Designing a minibinder for a greasy groove and a strand edge

An exposed beta strand needs partners for its backbone hydrogen bonds, while a hydrophobic groove needs side chains that fit it and displace water. This site, on a putative restriction endonuclease domain-containing protein from Bacillota, asks for both from a binder of only 63 residues.

Target sequence: MSHPEKKLDRKFTYIDYLTWPEDEHWELINGIPYNMTPAPSTLHQKIVTTLIALFYNALKDSPCQVFGAPFDVRLPEKEKNSNEDIFSVVQPDLAIICDRNKLDSRGCLGGPDLIVEITSPSTLRKDIKEKFHL

Starting binder: MKKNIYEIPFYVFNKGGIIFIIKIYFFPDSKFNEFLISAIKKDLKRFVKPFESDEEFKEKIIK

Modelled complex:
């Protein structure tokens, strides 16, 4: 079982991401791994749950689907979808995907239609615009 | 001016105070932007309604 620390001097891919321990929570952003806090607070969970319920009801008659974390969003570089060419795998707190062709058994391949990230002063997270090239 | 982000400062008053920022990103290439914006505005008003009596929460709501 591999760990990101052994390979700090190189660009990591989704292939590497798949070898990391399943009980650890990591994001991969432009080839750089970031460890995520594994246990969000009760209030964080209440906010996410409330938003999921609201969006689920708003979207149930549309092609759009809402998902809560943990949920992988793989961001391939343009025109390349192979796992060795995916340098970003992010886990937003909530994602809405309206194009079913982007969904598979491992989450979303490509950009979602909307995401939500919930931050606090005690939580360090990469800027969403950097993660999704916005 | 194009608006891709709605930030909602959400906090609960207690002795320690806890402030959360809810960042919502609309992707510019989405064909569903107008639908999602409309749904989000409506639902966000319902989301904050239980906290409208909180004076500091009112000051932090995204317009």
């Amino acid at each position: 079982m591999s760990h990101p620390e052994k390979k700090l001097d190189r660009k990591f891919t989704y292939i590497d991401y798949l070898t990391w321990p399943e009980d650890e929570h990591w994001e991969l952003i432009n080839g750089i791994p970031y460890n995520m806090t594994p246990a969000p607070s009760t209030l964080h969970q209440k906010i996410v749950t409330t938003l999921i319920a609201l969006f689920y009801n708003a979207l149930k008659d549309s092609p759009c689907q809402v998902f809560g974390a943990p949920f992988d969003v793989r961001l391939p570089e343009k025109e390349k979808n192979s796992n060795e060419d995916i340098f970003s795998v992010v886990q937003p707190d909530l994602a809405i995907i309206c194009d079913r062709n982007k969904l598979d058994s491992r989450g979303c391949l490509g950009g979602p239609d909307l995401i939500v990230e919930i931050t606090s002063p005690s939580t360090l997270r990469k800027d969403i615009k950097e993660k999704f090239h916005l | 001016m194009k608006k891709n982000i709605y930030e909602i400062p959400f906090y609960v008053f207690n002795k320690g105070g806890i402030i959360f920022i809810i960042k919502i990103y609309f992707f510019p290439d989405s064909k569903f932007n107008e639908f999602l914006i409309s749904a989000i505005k409506k639902d966000l008003k319902r989301f904050v309604k239980p906290f409208e009596s909180d004076e500091e929460f009112k000051e932090k709501i995204i317009k």

The binder's second strand pairs with the target's Asp113 to Thr119, and its helix lies against the target helix bearing Ile47, Leu54 and Phe55. Each round makes several swaps in the parent sequence, the best design so far. Nothing here is measured in a lab: structures are computed, and each effect is called from a prediction model's assessment of the interface.

1. Problem: After K23T+R46E, does the binder hold the target more or less avidly? Solution: Far more avidly, the prediction says, and this becomes the parent sequence. Binder Thr23 keeps the backbone hydrogen bond to target Glu117, while helix residue Glu46 gives up arginine's faint touch on target Leu54. Elsewhere, binder Asp54 gains a salt bridge to target Lys46, and binder Ile18 meets target Pro121. Threonine's liking for strands may help, but neither swap can take sole credit.

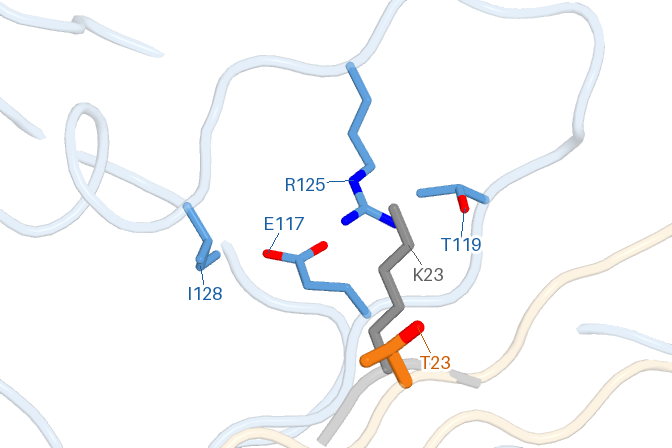
K23T near target Glu117, Thr119, Arg125 and Ile128, with the old side chain gray, the new one orange and target residues blue. Each close-up shows one of several predicted models, with close polar atoms joined by dashes; only those that persist from model to model count as bonds in the text.

2. Problem: Evaluate the effect of F26V+F27L on affinity. Solution: Predicted affinity falls sharply, and no reliable pose emerges. In the parent sequence, binder Phe26 ends the pairing strand against target Leu114, and Phe27 reaches from the next loop to target Ile115, Phe132 and Leu134. Shrinking both rings may leave these surfaces poorly covered.

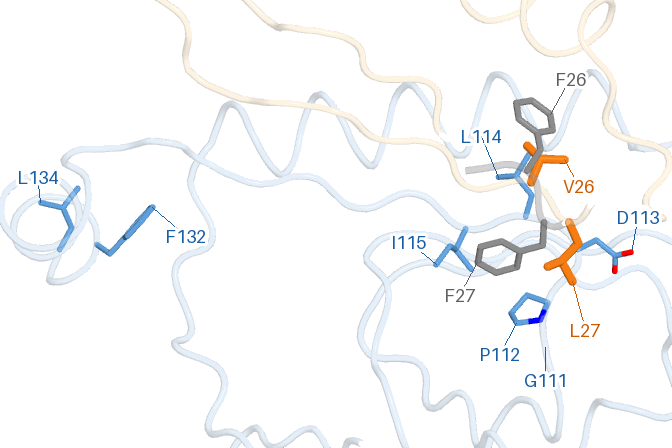
F26V+F27L beside target Asp113, Leu114, Ile115, Phe132 and Leu134.

3. Problem: Does binding get worse or better with F20T+T23F+F26W+L36G? Solution: Much worse, most likely; the model cannot place the binder with confidence. The swaps remove binder Phe20 from target Leu43, His44 and Ile118, and binder Leu36 from target Leu59, Cys64 and Cys98. Glycine also tends to loosen helices, and the bulkier strand residues at 23 and 26 may not fit.

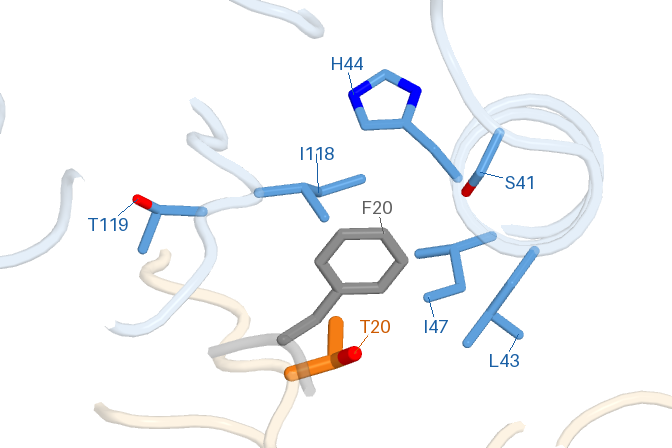
F20T near target Leu43, His44, Ile47 and Ile118.

4. Problem: True or false: I5Q+T23F+F27L+S30K makes a weaker binder. Solution: True, it is predicted to be far weaker, and it docks differently. Binder Phe23 now lies against target Ile47, Leu51 and Ile118, but binder Leu27 has left the target's Phe132 patch. Binder Gln5 loses target Ile128, and binder Lys30 loses serine's hydrogen bond to target Asp113. The new hydrophobic contacts apparently cannot replace the original arrangement.

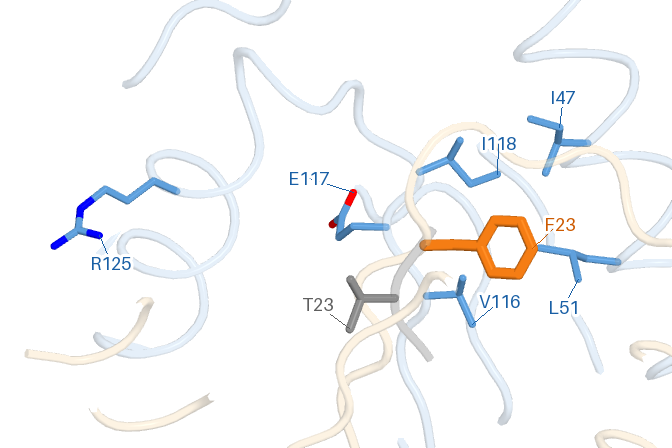
T23F among target Ile47, Leu51, Glu117 and Ile118.

5. Problem: After D54E+F57L, is binding more or less avid? Solution: Less avid, according to the model. Binder Glu54 keeps its loop's negative charge yet loses the salt bridge to target Lys46. In the binder's third strand, Leu57 drops the ring's contacts with target Thr42, Leu43 and Lys46. Even conservative swaps can evidently disturb a fit.

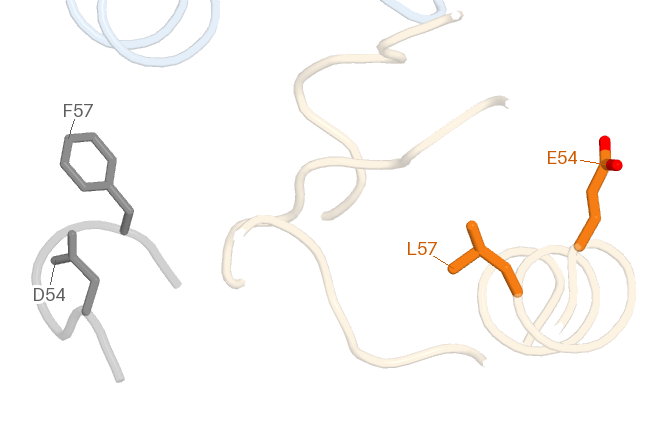
D54E+F57L, with the old binder laid onto the new pose and no target residue close enough to draw.

6. Problem: Evaluate how F20Y+I24Y+L36M+F57V affects affinity. Solution: Computed affinity decreases, and the pose shifts. Binder Tyr20 adds a hydrogen bond to target Ser41, but binder Tyr24 keeps only Val116 of the target's Leu114 and Val116 pair. Binder Met36 and Val57 make no lasting contact. The lost packing plausibly outweighs the polar gain.

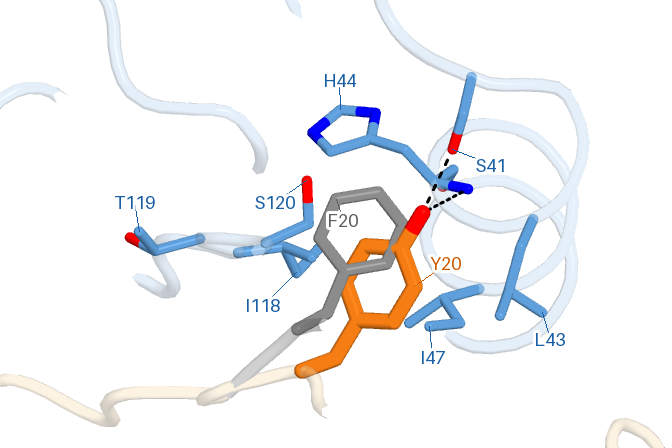
F20Y near target Ser41, Leu43, His44 and Ile118.

7. Problem: Can you tell whether I18V+F27M+D54H+E59K makes binding worse or better? Solution: Much worse, by prediction, with no dependable pose. Binder His54 lacks the negative charge that pairs with target Lys46. The other swaps alter binder residues resting on target Pro121 (Ile18), Phe132 (Phe27) and Leu43 (Glu59), so the blame cannot be assigned.

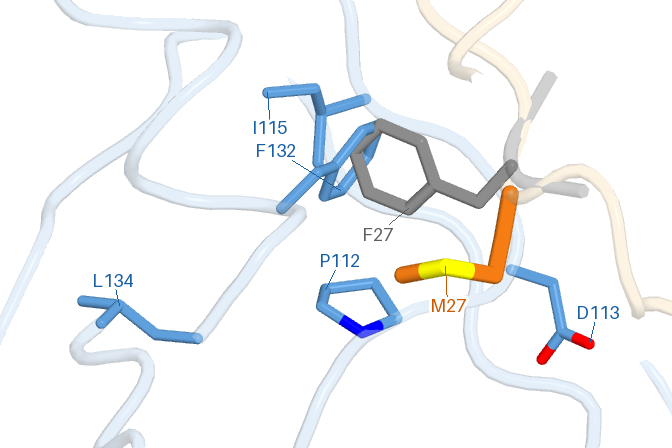
F27M beside target Asp113, Ile115, Phe132 and Leu134.

8. Problem: True or false: I24L+Y25M+S30H+I40M weakens binding. Solution: True; the expected loss is large, and the docking is uncertain. In the parent sequence, binder Ile24 covers target Leu114 and Val116, while binder Tyr25 covers target Ile115 and Ile128. Both favor strands more than their replacements do, which may matter for pairing. Binder Ser30's bond to target Asp113 and binder Ile40's contact with target Phe55 are also at risk.

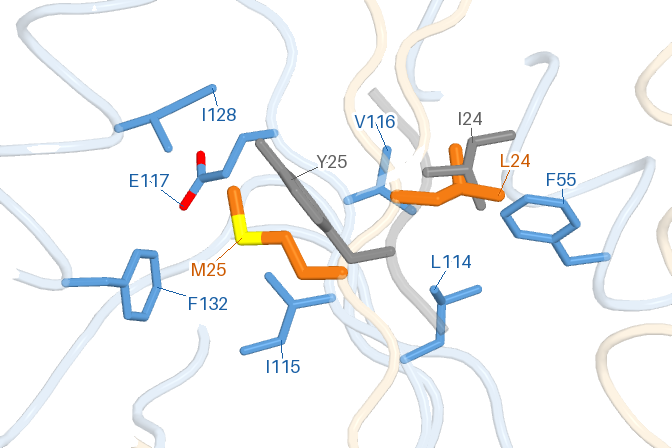
I24L+Y25M near target Leu114, Ile115, Val116 and Ile128.

9. Problem: After F27M+K31L, does the binder bind more or less avidly? Solution: Far less avidly, the model suggests, in a shifted pose. Binder Met27 only grazes target Asp113, and both loop hydrogen bonds to that residue, from binder positions 27 and 30, disappear. Binder Leu31 finds target Leu59, where lysine had no regular partner, and may be pulling the loop out of place.

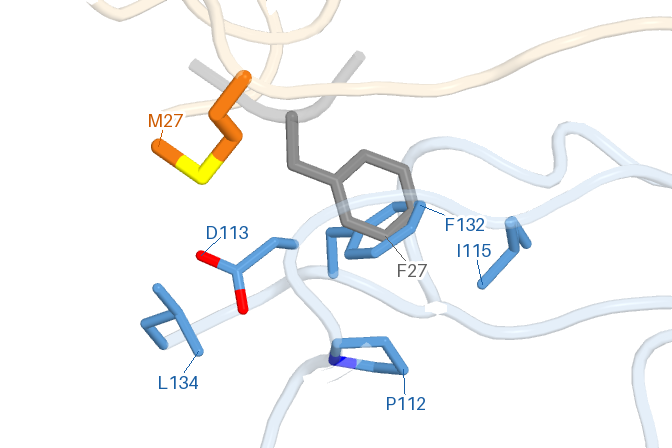
F27M with target Pro112, Asp113, Ile115 and Phe132.

10. Problem: Evaluate the effect of F27M+F32L on affinity. Solution: Modelled affinity decreases. Binder Met27 keeps the backbone bond to target Asp113 and touches target Pro112 and Phe132, but misses Ile115 and Leu134. In the same loop, binder Leu32 trades target Pro63 and Cys64 for Asp113 and Leu114, retaining Cys98. Thinner coverage may explain the drop.

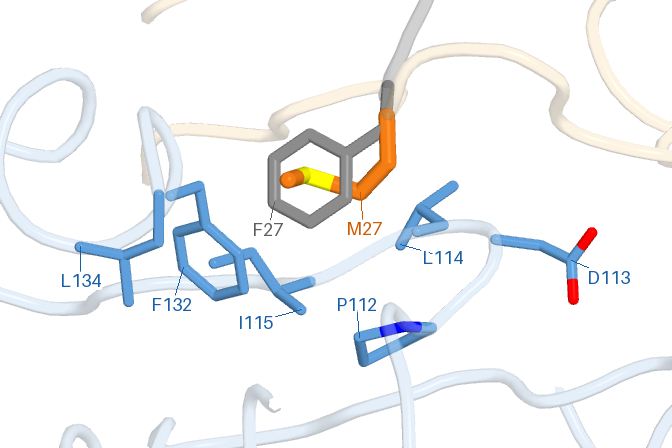
F27M near target Pro112, Asp113, Leu114 and Phe132.

11. Problem: Is binding worse or better with F20P+D43K+F57I+E59D? Solution: Most likely far worse, and no convincing complex forms. Proline at binder position 20 removes a ring from the groove and a backbone NH from the strand, making it a natural suspect. However, binder positions 57 and 59 also touch target Leu43 in the parent sequence, and binder position 43 reverses charge beside target Leu54.

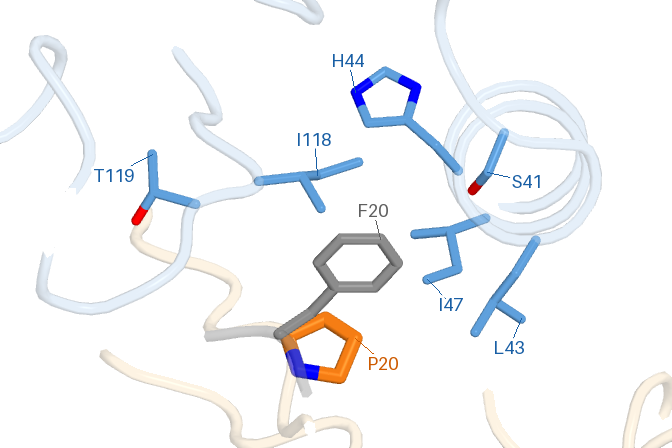
F20P near target Leu43, His44, Ile47 and Ile118.

12. Problem: True or false: F26L+F27M+F32L+E59K gives a weaker binder. Solution: True, as computed. Binder Leu26 merely brushes target Leu114, and binder Met27 again misses target Ile115 and Leu134. Binder Leu32 reaches target Ile96, but binder Lys59 loses target Leu43. The pattern resembles round 10, perhaps for the same reason.

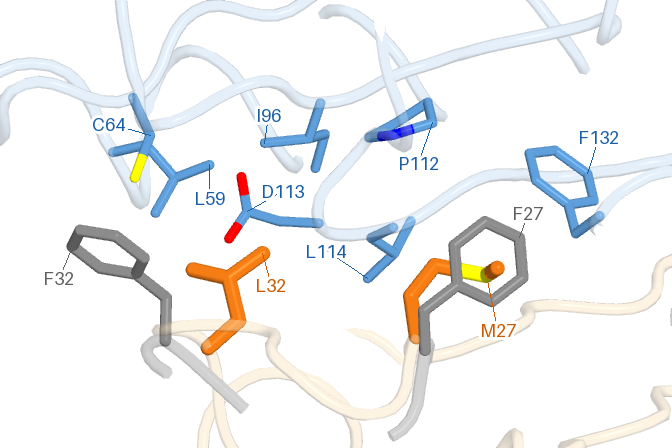
F27M+F32L among target Ile96, Asp113, Leu114 and Phe132.

13. Problem: After I19K+F51V, is the target bound more or less avidly? Solution: Much less avidly, the model predicts. Binder Lys19 skims the same target residues as isoleucine, including Leu43 and Pro121. Binder Val51, however, loses all of the loop phenylalanine's packing on target Leu43, Lys46, Ile47 and Thr50, and binder Asp54's salt bridge goes too. The missing ring is the likelier cause, though it is not tested alone.

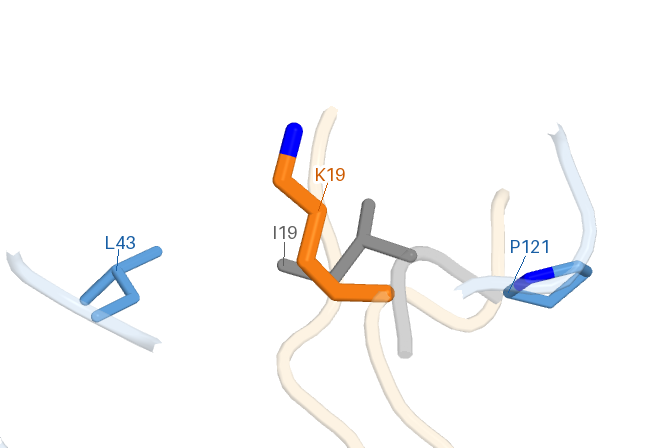
I19K beside target Leu43 and Pro121.

14. Problem: Evaluate the effect of I5V+V12L+Y25W+D43A on affinity. Solution: Predicted affinity drops steeply. Binder Trp25 preserves tyrosine's contacts, while binder Val5, in the first strand, slips off target Ile128. Binder Leu12 gains target Ile47, and binder Ala43 moves from target Leu54 to Phe55. These modest changes do not explain so large a loss.

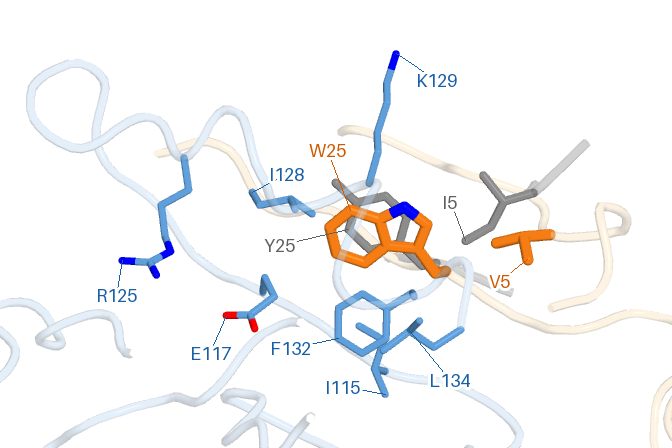
I5V+Y25W near target Ile115, Glu117, Ile128 and Phe132.

15. Problem: Does binding get worse or better with F27M+F32L+D43K+K58V? Solution: Better, by the model's account, and this becomes the parent sequence. Binder Met27 now keeps all of phenylalanine's contacts, including target Ile115 and Leu134, and binder Ile5 and Pro28 also reach Leu134. Binder Leu32 sits as in round 10. The difference from that round is D43K+K58V, yet binder Lys43 rests on target Leu54 as aspartate did, and binder Val58 makes no consistent contact. Their benefit may be indirect, perhaps through steadying the binder's helix or third strand.

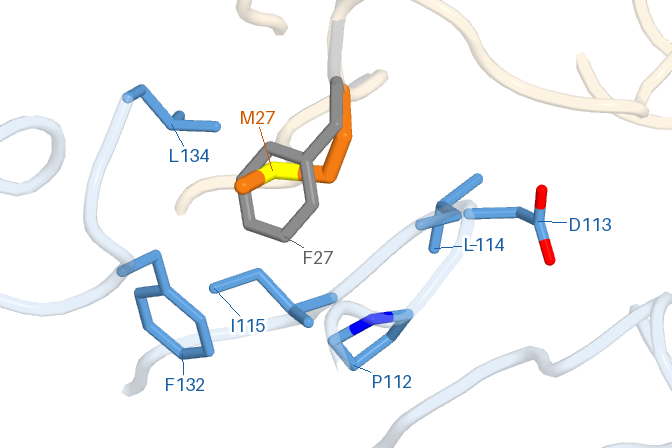
F27M beside target Asp113, Ile115, Phe132 and Leu134.

16. Problem: True or false: I40L+S53G makes a weaker binder. Solution: False; predicted binding barely shifts, and the parent sequence stays. Binder Leu40 keeps the helix on target Phe55 and Leu59 while trading Leu114 for Ile96, apparently an even exchange. Binder loop position 53 has no regular target partner as either serine or glycine.

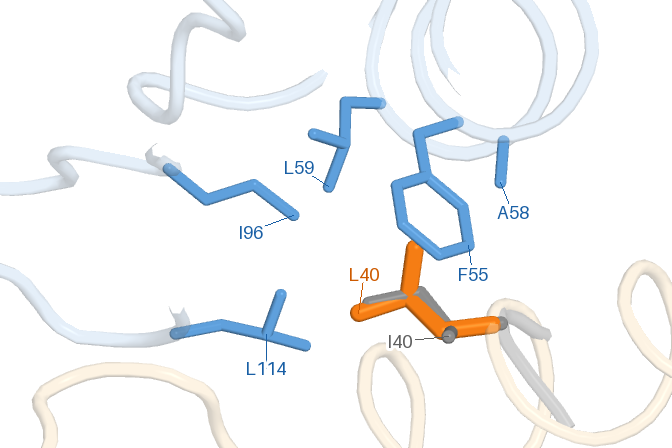
I40L among target Phe55, Leu59, Ile96 and Leu114.

The best design comes from round 15 and carries K23T+F27M+F32L+D43K+R46E+K58V. Its interface is confidently modelled, and its predicted binding is far better than the starting binder's.

Final binder: MKKNIYEIPFYVFNKGGIIFIITIYFMPDSKLNEFLISAIKKKLKEFVKPFESDEEFVEKIIK

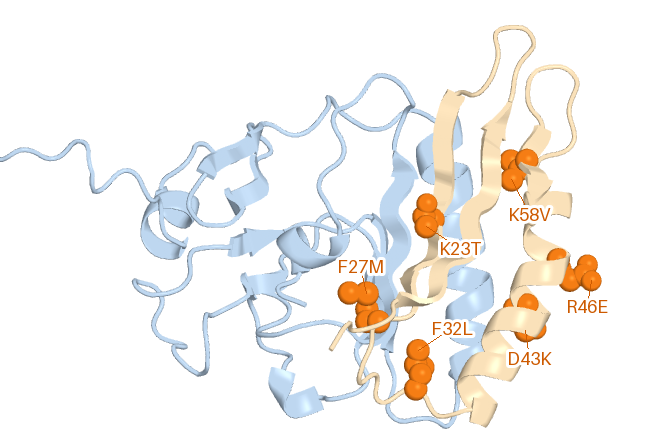
The final complex, with the target pale blue, the binder pale orange and side chains that differ from the start as orange spheres.

So what does this target want? The predictions favor an intact strand pairing, with binder residues 21, 23, 25 and 27 making backbone bonds to target Thr119, Glu117, Ile115 and Asp113. Along that strand, they favor rings at binder positions 20, 25 and 26 and beta-branched side chains at 22, 23 and 24. Binder position 27 appears to need a hydrophobic side chain reaching target Ile115, Phe132 and Leu134, which methionine manages only in the right company. Small, polar binder Ser30 suits target Asp113.

On the helical side, the models favor aliphatic binder residues at 36, 40 and 44 against target Phe55 and Leu59, with binder Phe47 and Phe51 over target Ile47 and Thr50. They argue against shrinking the rings at binder positions 20, 26, 51 and 57, replacing binder Asp54, putting proline in the pairing strand or glycine in the helix, and gaining contacts at the cost of the pose. Because swaps always come in groups, each of these preferences is an inference.